The target is glucose-6-phosphate 1-dehydrogenase from Acidithrix ferrooxidans.

Target sequence: MTRSLRGVRPDKQGTANVNHLSPCAADSLVIFGITGDLAKKMTFQALYQLELAGELNVPIIGVAEEDWSVDHLRSSVLAALKSGDEVVDKGIFDRLAKRFRYVQGDFNNPATYQALAKDLQRSSHSLYYLEIPPGLFAPVVASLDEADLLQGARVMIEKRHFGFNGG

Starting minibinder sequence: MSEEKKKYRVEIFVRLPGAGGKILRLILENATRKELLEAVESFKELLEEVEKELEEEEEEEYDEDDEAFIAYNLIEGIKLSN

Computed backbone of the complex, before any changes:
Amino acid sequence: MTRSLRGVRPDKQGTANVNHLSPCAADSLVIFGITGDLAKKMTFQALYQLELAGELNVPIIGVAEEDWSVDHLRSSVLAALKSGDEVVDKGIFDRLAKRFRYVQGDFNNPATYQALAKDLQRSSHSLYYLEIPPGLFAPVVASLDEADLLQGARVMIEKRHFGFNGG
Amino acid sequence: MSEEKKKYRVEIFVRLPGAGGKILRLILENATRKELLEAVESFKELLEEVEKELEEEEEEEYDEDDEAFIAYNLIEGIKLSN
């Protein structure tokens, strides 16, 4: 039995590509659908835990259709954290809250992406986190591309849906 | 139409409902705009078929596994700065 011979793959393909692509760290996190139920129930708690662990070092731009102020977003985050019966550390929450910005807009409106681009002027490697209905995945990705917001970026799609397909 | 000279990197993560919270992960590197949009649309269609086959579940309560999954995805997406 020769275990060393089983690992021989002088790879000129994707494996070398993976090792060669040292990931550039994202310098902005953009969350589409930040006003939705998934964010309220899950994402804000995850963000708080990342802040508590010292793992969150980027601004967070929320994008959604609701006519919210950034202060309303921050209050919504705090309310969601408190509904979990946890004692929220004020210092950790205050640091997390300062990361938030908010772009209100229709996901099919180019003006939404122009406003987003303005907030991302100093960003070279945005992470777009999509917490939106699947019918909006392609429109949002196409709109980001048309606004030249995908260069150096990563797109992540989060899909966890609880039992409702009413359209 | 000069879209073919742009190259994109996209990672798509989906937590499938049901047994063990299986994760479907798709990574596209060096994709053209056309390839990117086709992949996103195909992925949407796949999700619709999977949801139909797995029979819908109702989960009304906060799930610690879902929170950890999101935190893991965010860290992996952001990558730690050097």

All structures and binding effects here are model predictions, and experiments might show something different.

The first mutant carries S42E and K44L in the binder's first helix. S42 has no lasting contact with the target, while K44 rests against the target's P134 and G135. The pair is predicted to boost binding. In a shifted pose, E42 forms a salt bridge with the target's R3, and L44 packs against its F137. Leucine plausibly suits that aromatic neighbor better than lysine does, though either substitution could be responsible. This becomes the parent sequence.

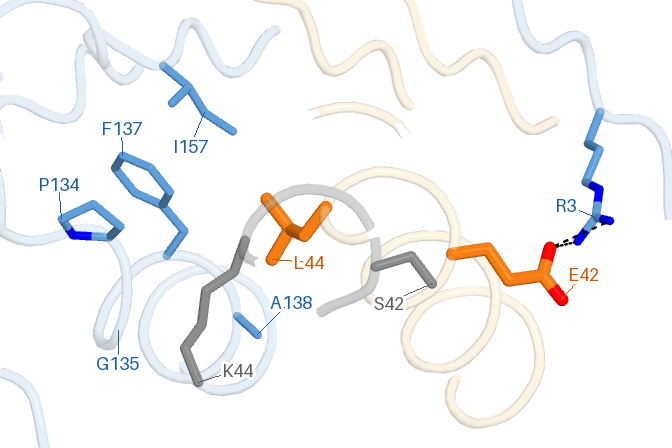
K44L and S42E near target R3, P134, G135 and F137, with old side chains gray, new ones orange and target residues blue. Here and below, any dashes link polar atoms that lie close in one sampled model; the text follows the consensus of the predictions, so the two can differ.

Next come Y8F, E29Y and L36N. In the parent sequence, Y8 lies against target L150 and Q151, E29 makes a backbone hydrogen bond with target T2, and L36 leans on target D145. This mutant is predicted to bind worse. F8 keeps the same partners, but Y29 lets go of T2 and N36 only grazes D145, so those two losses are the likelier causes.

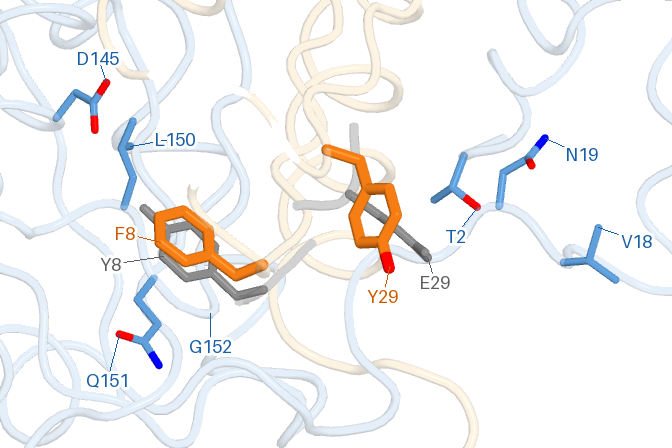
Y8F and E29Y, with target T2, L150 and Q151.

V14I, E51D and Y72F are tried together. V14 touches target I157, E51 forms a salt bridge with target K159, and Y72 has no regular partner. The combination is predicted to diminish binding. I14 hardly reaches I157, F72 finds nothing, and D51 leaves K159 for target H161. Aspartate keeps the charge but may be too short to stay with the lysine.

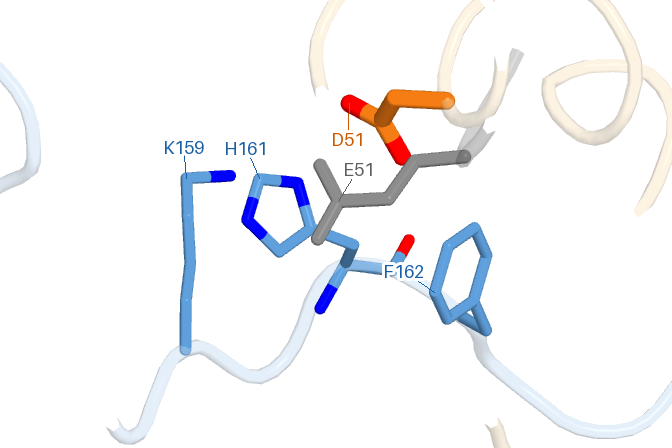
E51D near target K159, H161 and F162, with the old binder overlaid on the new pose.

Another mutant pairs I27Q with K79N. The backbone of I27 hydrogen-bonds to target S4, while K79 has a salt bridge to target E55 and a backbone hydrogen bond to target R154. It is predicted to bind worse. Q27 loses its contact, and the uncharged N79 keeps only the bond to R154. Giving up either attachment could account for the result.

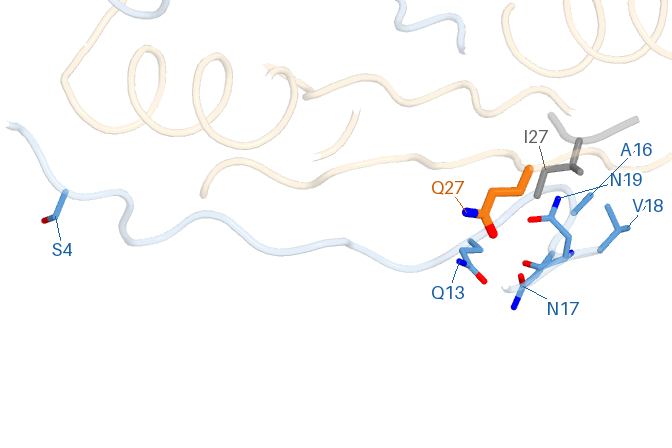
I27Q, with target S4, Q13 and A16 through N19.

E11Q and G77A both alter neighbors of the target's R154. E11 forms a salt bridge with it and pairs backbone to backbone with target V155, while G77 has a backbone hydrogen bond to it. Together they are predicted to diminish binding. A77 keeps its bond and adds packing on target L127, but Q11 retains only the backbone pairing. Losing the negative charge beside the arginine is a likely cost.

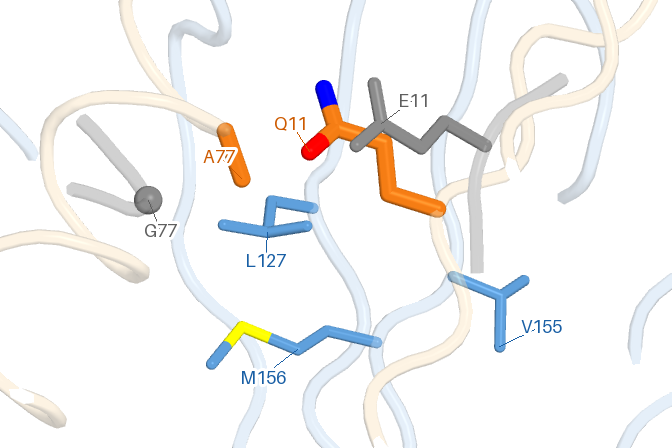
E11Q and G77A near target L127, V155 and M156, with the old binder overlaid on the new pose.

L24T, L26Y and F69Y each add a hydroxyl group. L24 has no consistent contact, L26 brushes target S4 and L5, and F69 packs on target R160. The mutant is predicted to bind worse. T24 reaches target P10, but neither tyrosine settles on the target. The lost R160 contact may matter, as may the shifted pose, which pulls binder I12 off target V141 and V155.

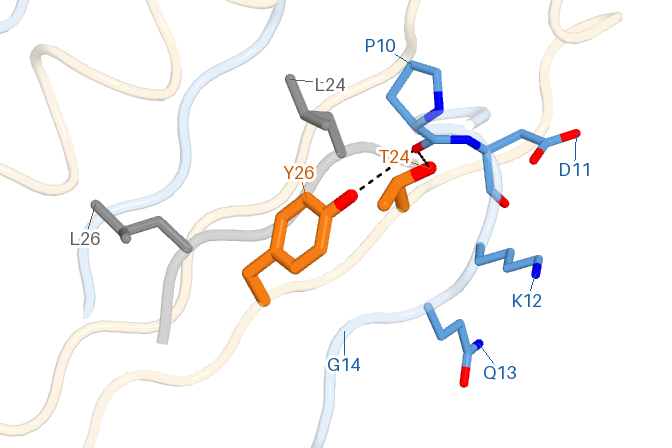
L24T and L26Y near target P10 through G14, with the old binder overlaid on the new pose.

E11Q returns, now with I12L. Next to E11 and its bridge to target R154, I12 nestles among the target's V141, V155 and I157. This pair is predicted to bind far worse. Q11 again lacks the bridge, and L12 touches only V155. The drop exceeds that of the earlier E11Q mutant, suggesting that shape matters at position 12: isoleucine branches close to the backbone, which suits a strand and may fit this patch more closely.

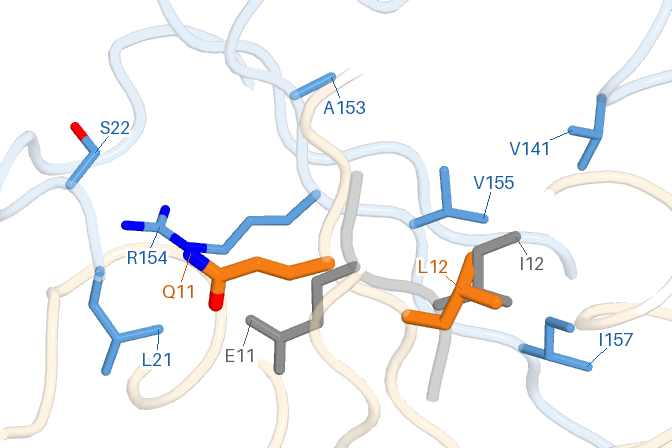
E11Q and I12L, with target V141, R154, V155 and I157.

V14M and L46I change the residues that touch target I157 and L5, respectively. They are predicted to diminish binding. M14 still reaches I157, but I46 loses L5, and binder I12 again slips off target V141 and V155. Keeping a side chain hydrophobic does not seem enough to preserve the fit.

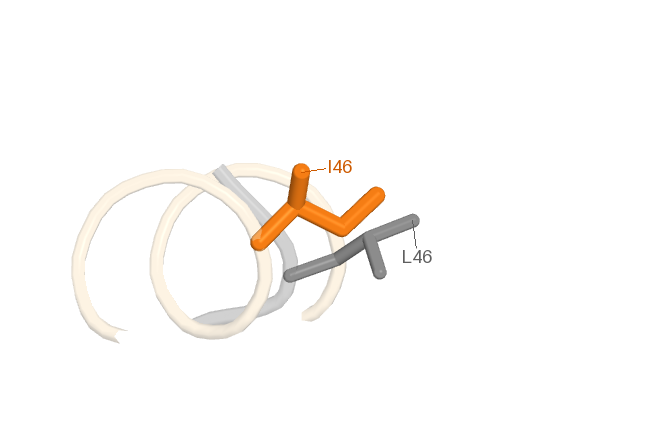
L46I, with the old binder overlaid on the new pose and no target residue close enough to draw.

The next set is R25E, E67L and N73V. R25 sits near the target's similarly charged R154, E67 touches target Q45 and lies near the similarly charged E86, and N73 rests on target M156. The mutant is predicted to bind worse. E25 scarcely meets R154, L67 spreads over target M42, Q45 and A46, and V73 stays on M156. With the like-charge pairings gone and packing added, these local contacts do not explain the decline.

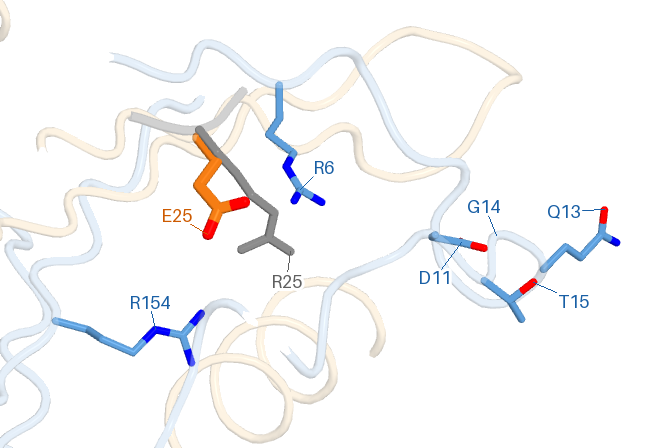
R25E, with target R6, D11 and R154.

K6R and E51L both replace salt-bridging residues: K6 pairs with target D145 and D148, and E51 with target K159. The result is predicted to bind better. R6 keeps the bridge to D145, while L51 packs against K159 and target F162. A lysine's long carbon stem and a neighboring aromatic ring can make a good seat for leucine, which would also fit the poor showing of the E51D mutant. Neither substitution is tested alone, and both join the parent sequence.

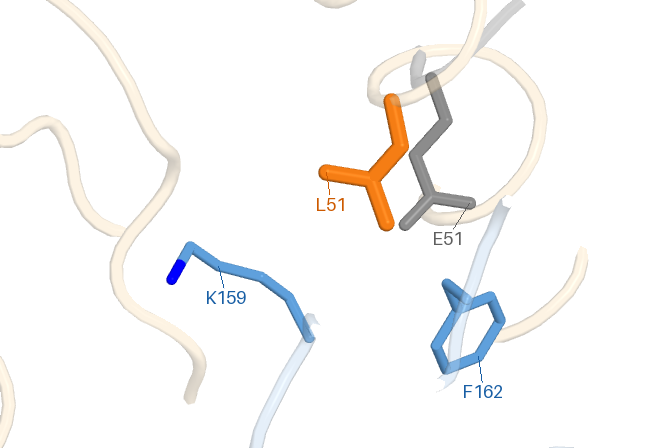
E51L, with target K159 and F162.

L16V comes with I78L. L16 only grazes target K159, and I78 makes a backbone hydrogen bond with target A26. The pair is predicted to diminish binding. V16 has no stable contact, whereas L78 keeps its bond and adds packing on target A26 and L127. Meanwhile binder F13 loses L127, which might offset that gain.

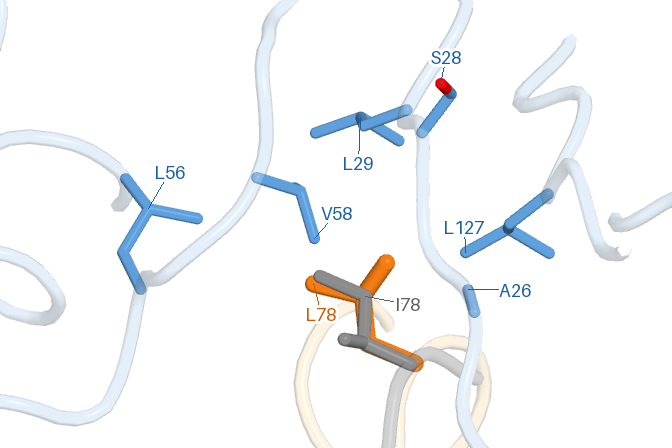
I78L, with target A26, L29 and L127.

F13Y, L24E and L26T follow. F13 packs on target L127, R154, V155 and M156, and its backbone hydrogen-bonds to V155 and I157. L24 brushes target G7, and L26 has no firm contact. This mutant is predicted to bind far worse. Y13 keeps the backbone bonds but stops packing on L127 and V155, while E24 and T26 find no partners. A hydroxyl may be unwelcome in this largely nonpolar spot, though the two lost leucines could also have supported the binder's fold.

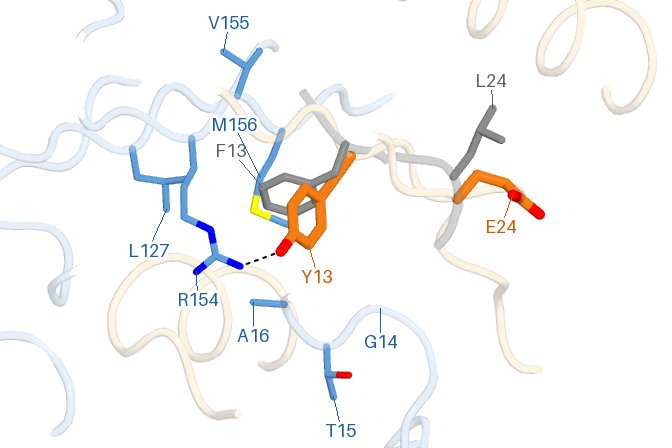
F13Y and L24E, with target G14 through A16, L127 and R154 through M156.

R9I and S81P change lightly engaged residues: R9 skims target L21, L150 and A153, and S81 skims target N19. They are predicted to diminish binding sharply. I9 packs on target R154, and P81 packs on target L21 with a backbone hydrogen bond to R154. These gains do not explain the drop, but the accompanying shift might, since binder V10 leaves target L150 and binder I12 leaves target V141.

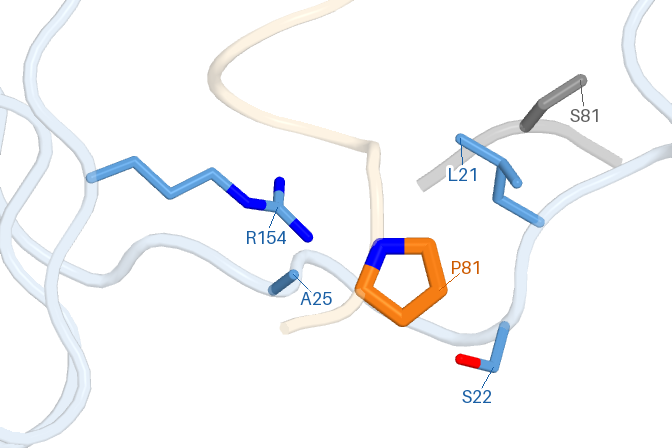
S81P near target L21, S22, A25 and R154, with the old binder overlaid on the new pose.

In the mutant with L28M and L36A, the outgoing leucines lie loosely by target M1 and T2 and against target D145, respectively. It is predicted to bind far worse. No reliable bound arrangement emerges, so there are no new contacts to read. Together with the L36N mutant, this hints that position 36 needs a sizable hydrophobic side chain, although neither isolates it.

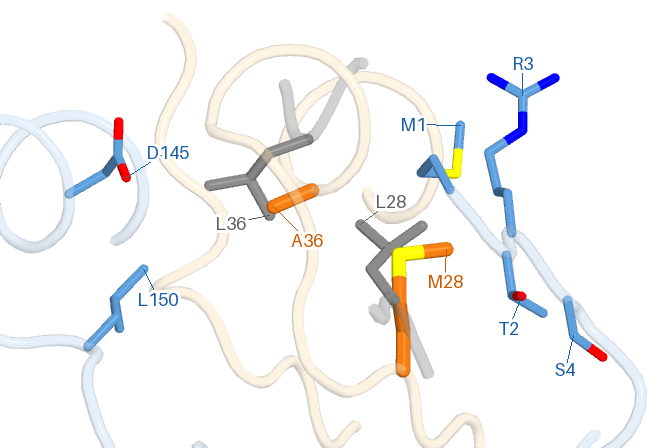
L36A and L28M overlaid on the parent sequence's pose, with target M1, T2, D145 and L150.

L16W and G77E add bulk where L16 lightly touches target K159 and G77 hydrogen-bonds to target R154 through its backbone. The mutant is predicted to bind worse. W16 packs on K159, and E77 gains a salt bridge with R154 and packing on target L127. However, binder N73 and L74 lose target M156, and binder I70 loses target T43. As with G77A, a side chain at position 77 may unsettle the pose.

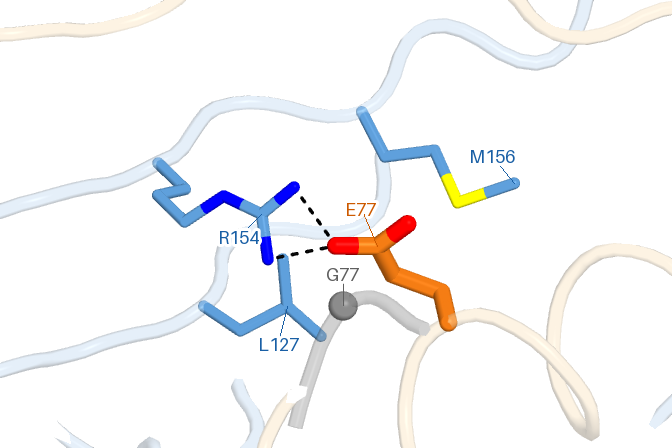
G77E, with target L127, R154 and M156.

I78L is tried again, alongside D63E and N82D. I78 has its backbone bond to target A26, while D63 and N82 have no lasting partners. This combination is predicted to boost binding and is carried forward. E63 and D82 remain unengaged, but L78 packs on target A26, L29 and L127, and binder N73 gains a hydrogen bond to target Y129. Deeper hydrophobic packing is a plausible reason. Since I78L fared poorly with L16V, though, the accompanying substitutions evidently matter, and it cannot take sole credit.

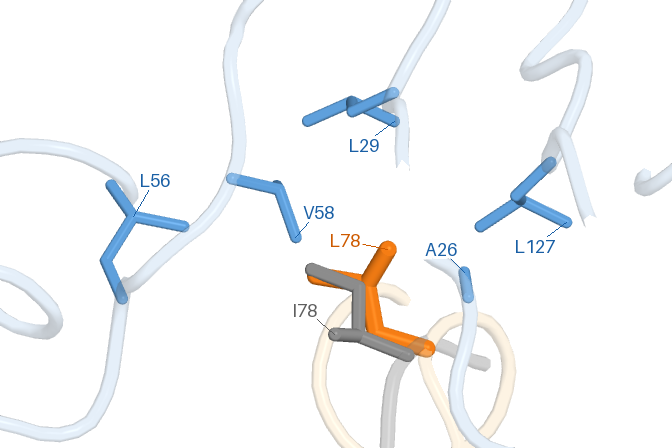
I78L, with target A26, L29, L56, V58 and L127.

That mutant is the best overall. It carries K6R, S42E, K44L, E51L, D63E, I78L and N82D, and is predicted to bind far better than the starting design, with a confidently modelled interface.

Final sequence: MSEEKRKYRVEIFVRLPGAGGKILRLILENATRKELLEAVEEFLELLEEVLKELEEEEEEEYEEDDEAFIAYNLIEGLKLSD

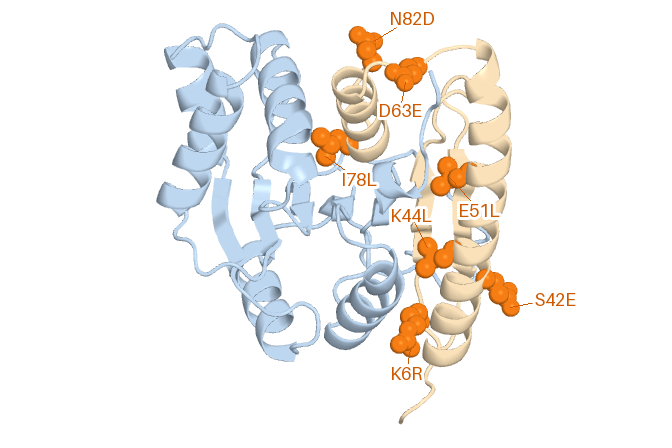
The final complex, with the target pale blue, the binder pale orange and side chains that differ from the start as orange spheres.

For this target, the predictions favor a binder strand that pairs with the backbone of V155 and I157. That strand does best with an acid at position 11 facing target R154, isoleucine at 12 among target V141, V155 and I157, phenylalanine at 13 against target L127 and M156, and valine at 14.

In the binder's first helix, they favor leucines at 36, at 44 beside target F137, and at 51 beside target K159 and F162. In the second, hydrophobic I70, L74, I75 and L78 cover the target's L29, M42, A46, L50 and L127, with glycine kept at 77. Salt bridges complete the interface, from binder R6 and R33 to target D145 and from binder D66 to target R160.

The substitutions to avoid, judging from combined mutants, are those that neutralize position 11, reshape 12 or 14, add a hydroxyl at 13, shrink 36 or enlarge 77. New contacts alone are a poor guide, as several mutants gain them while loosening the strand's packing and are predicted to bind worse.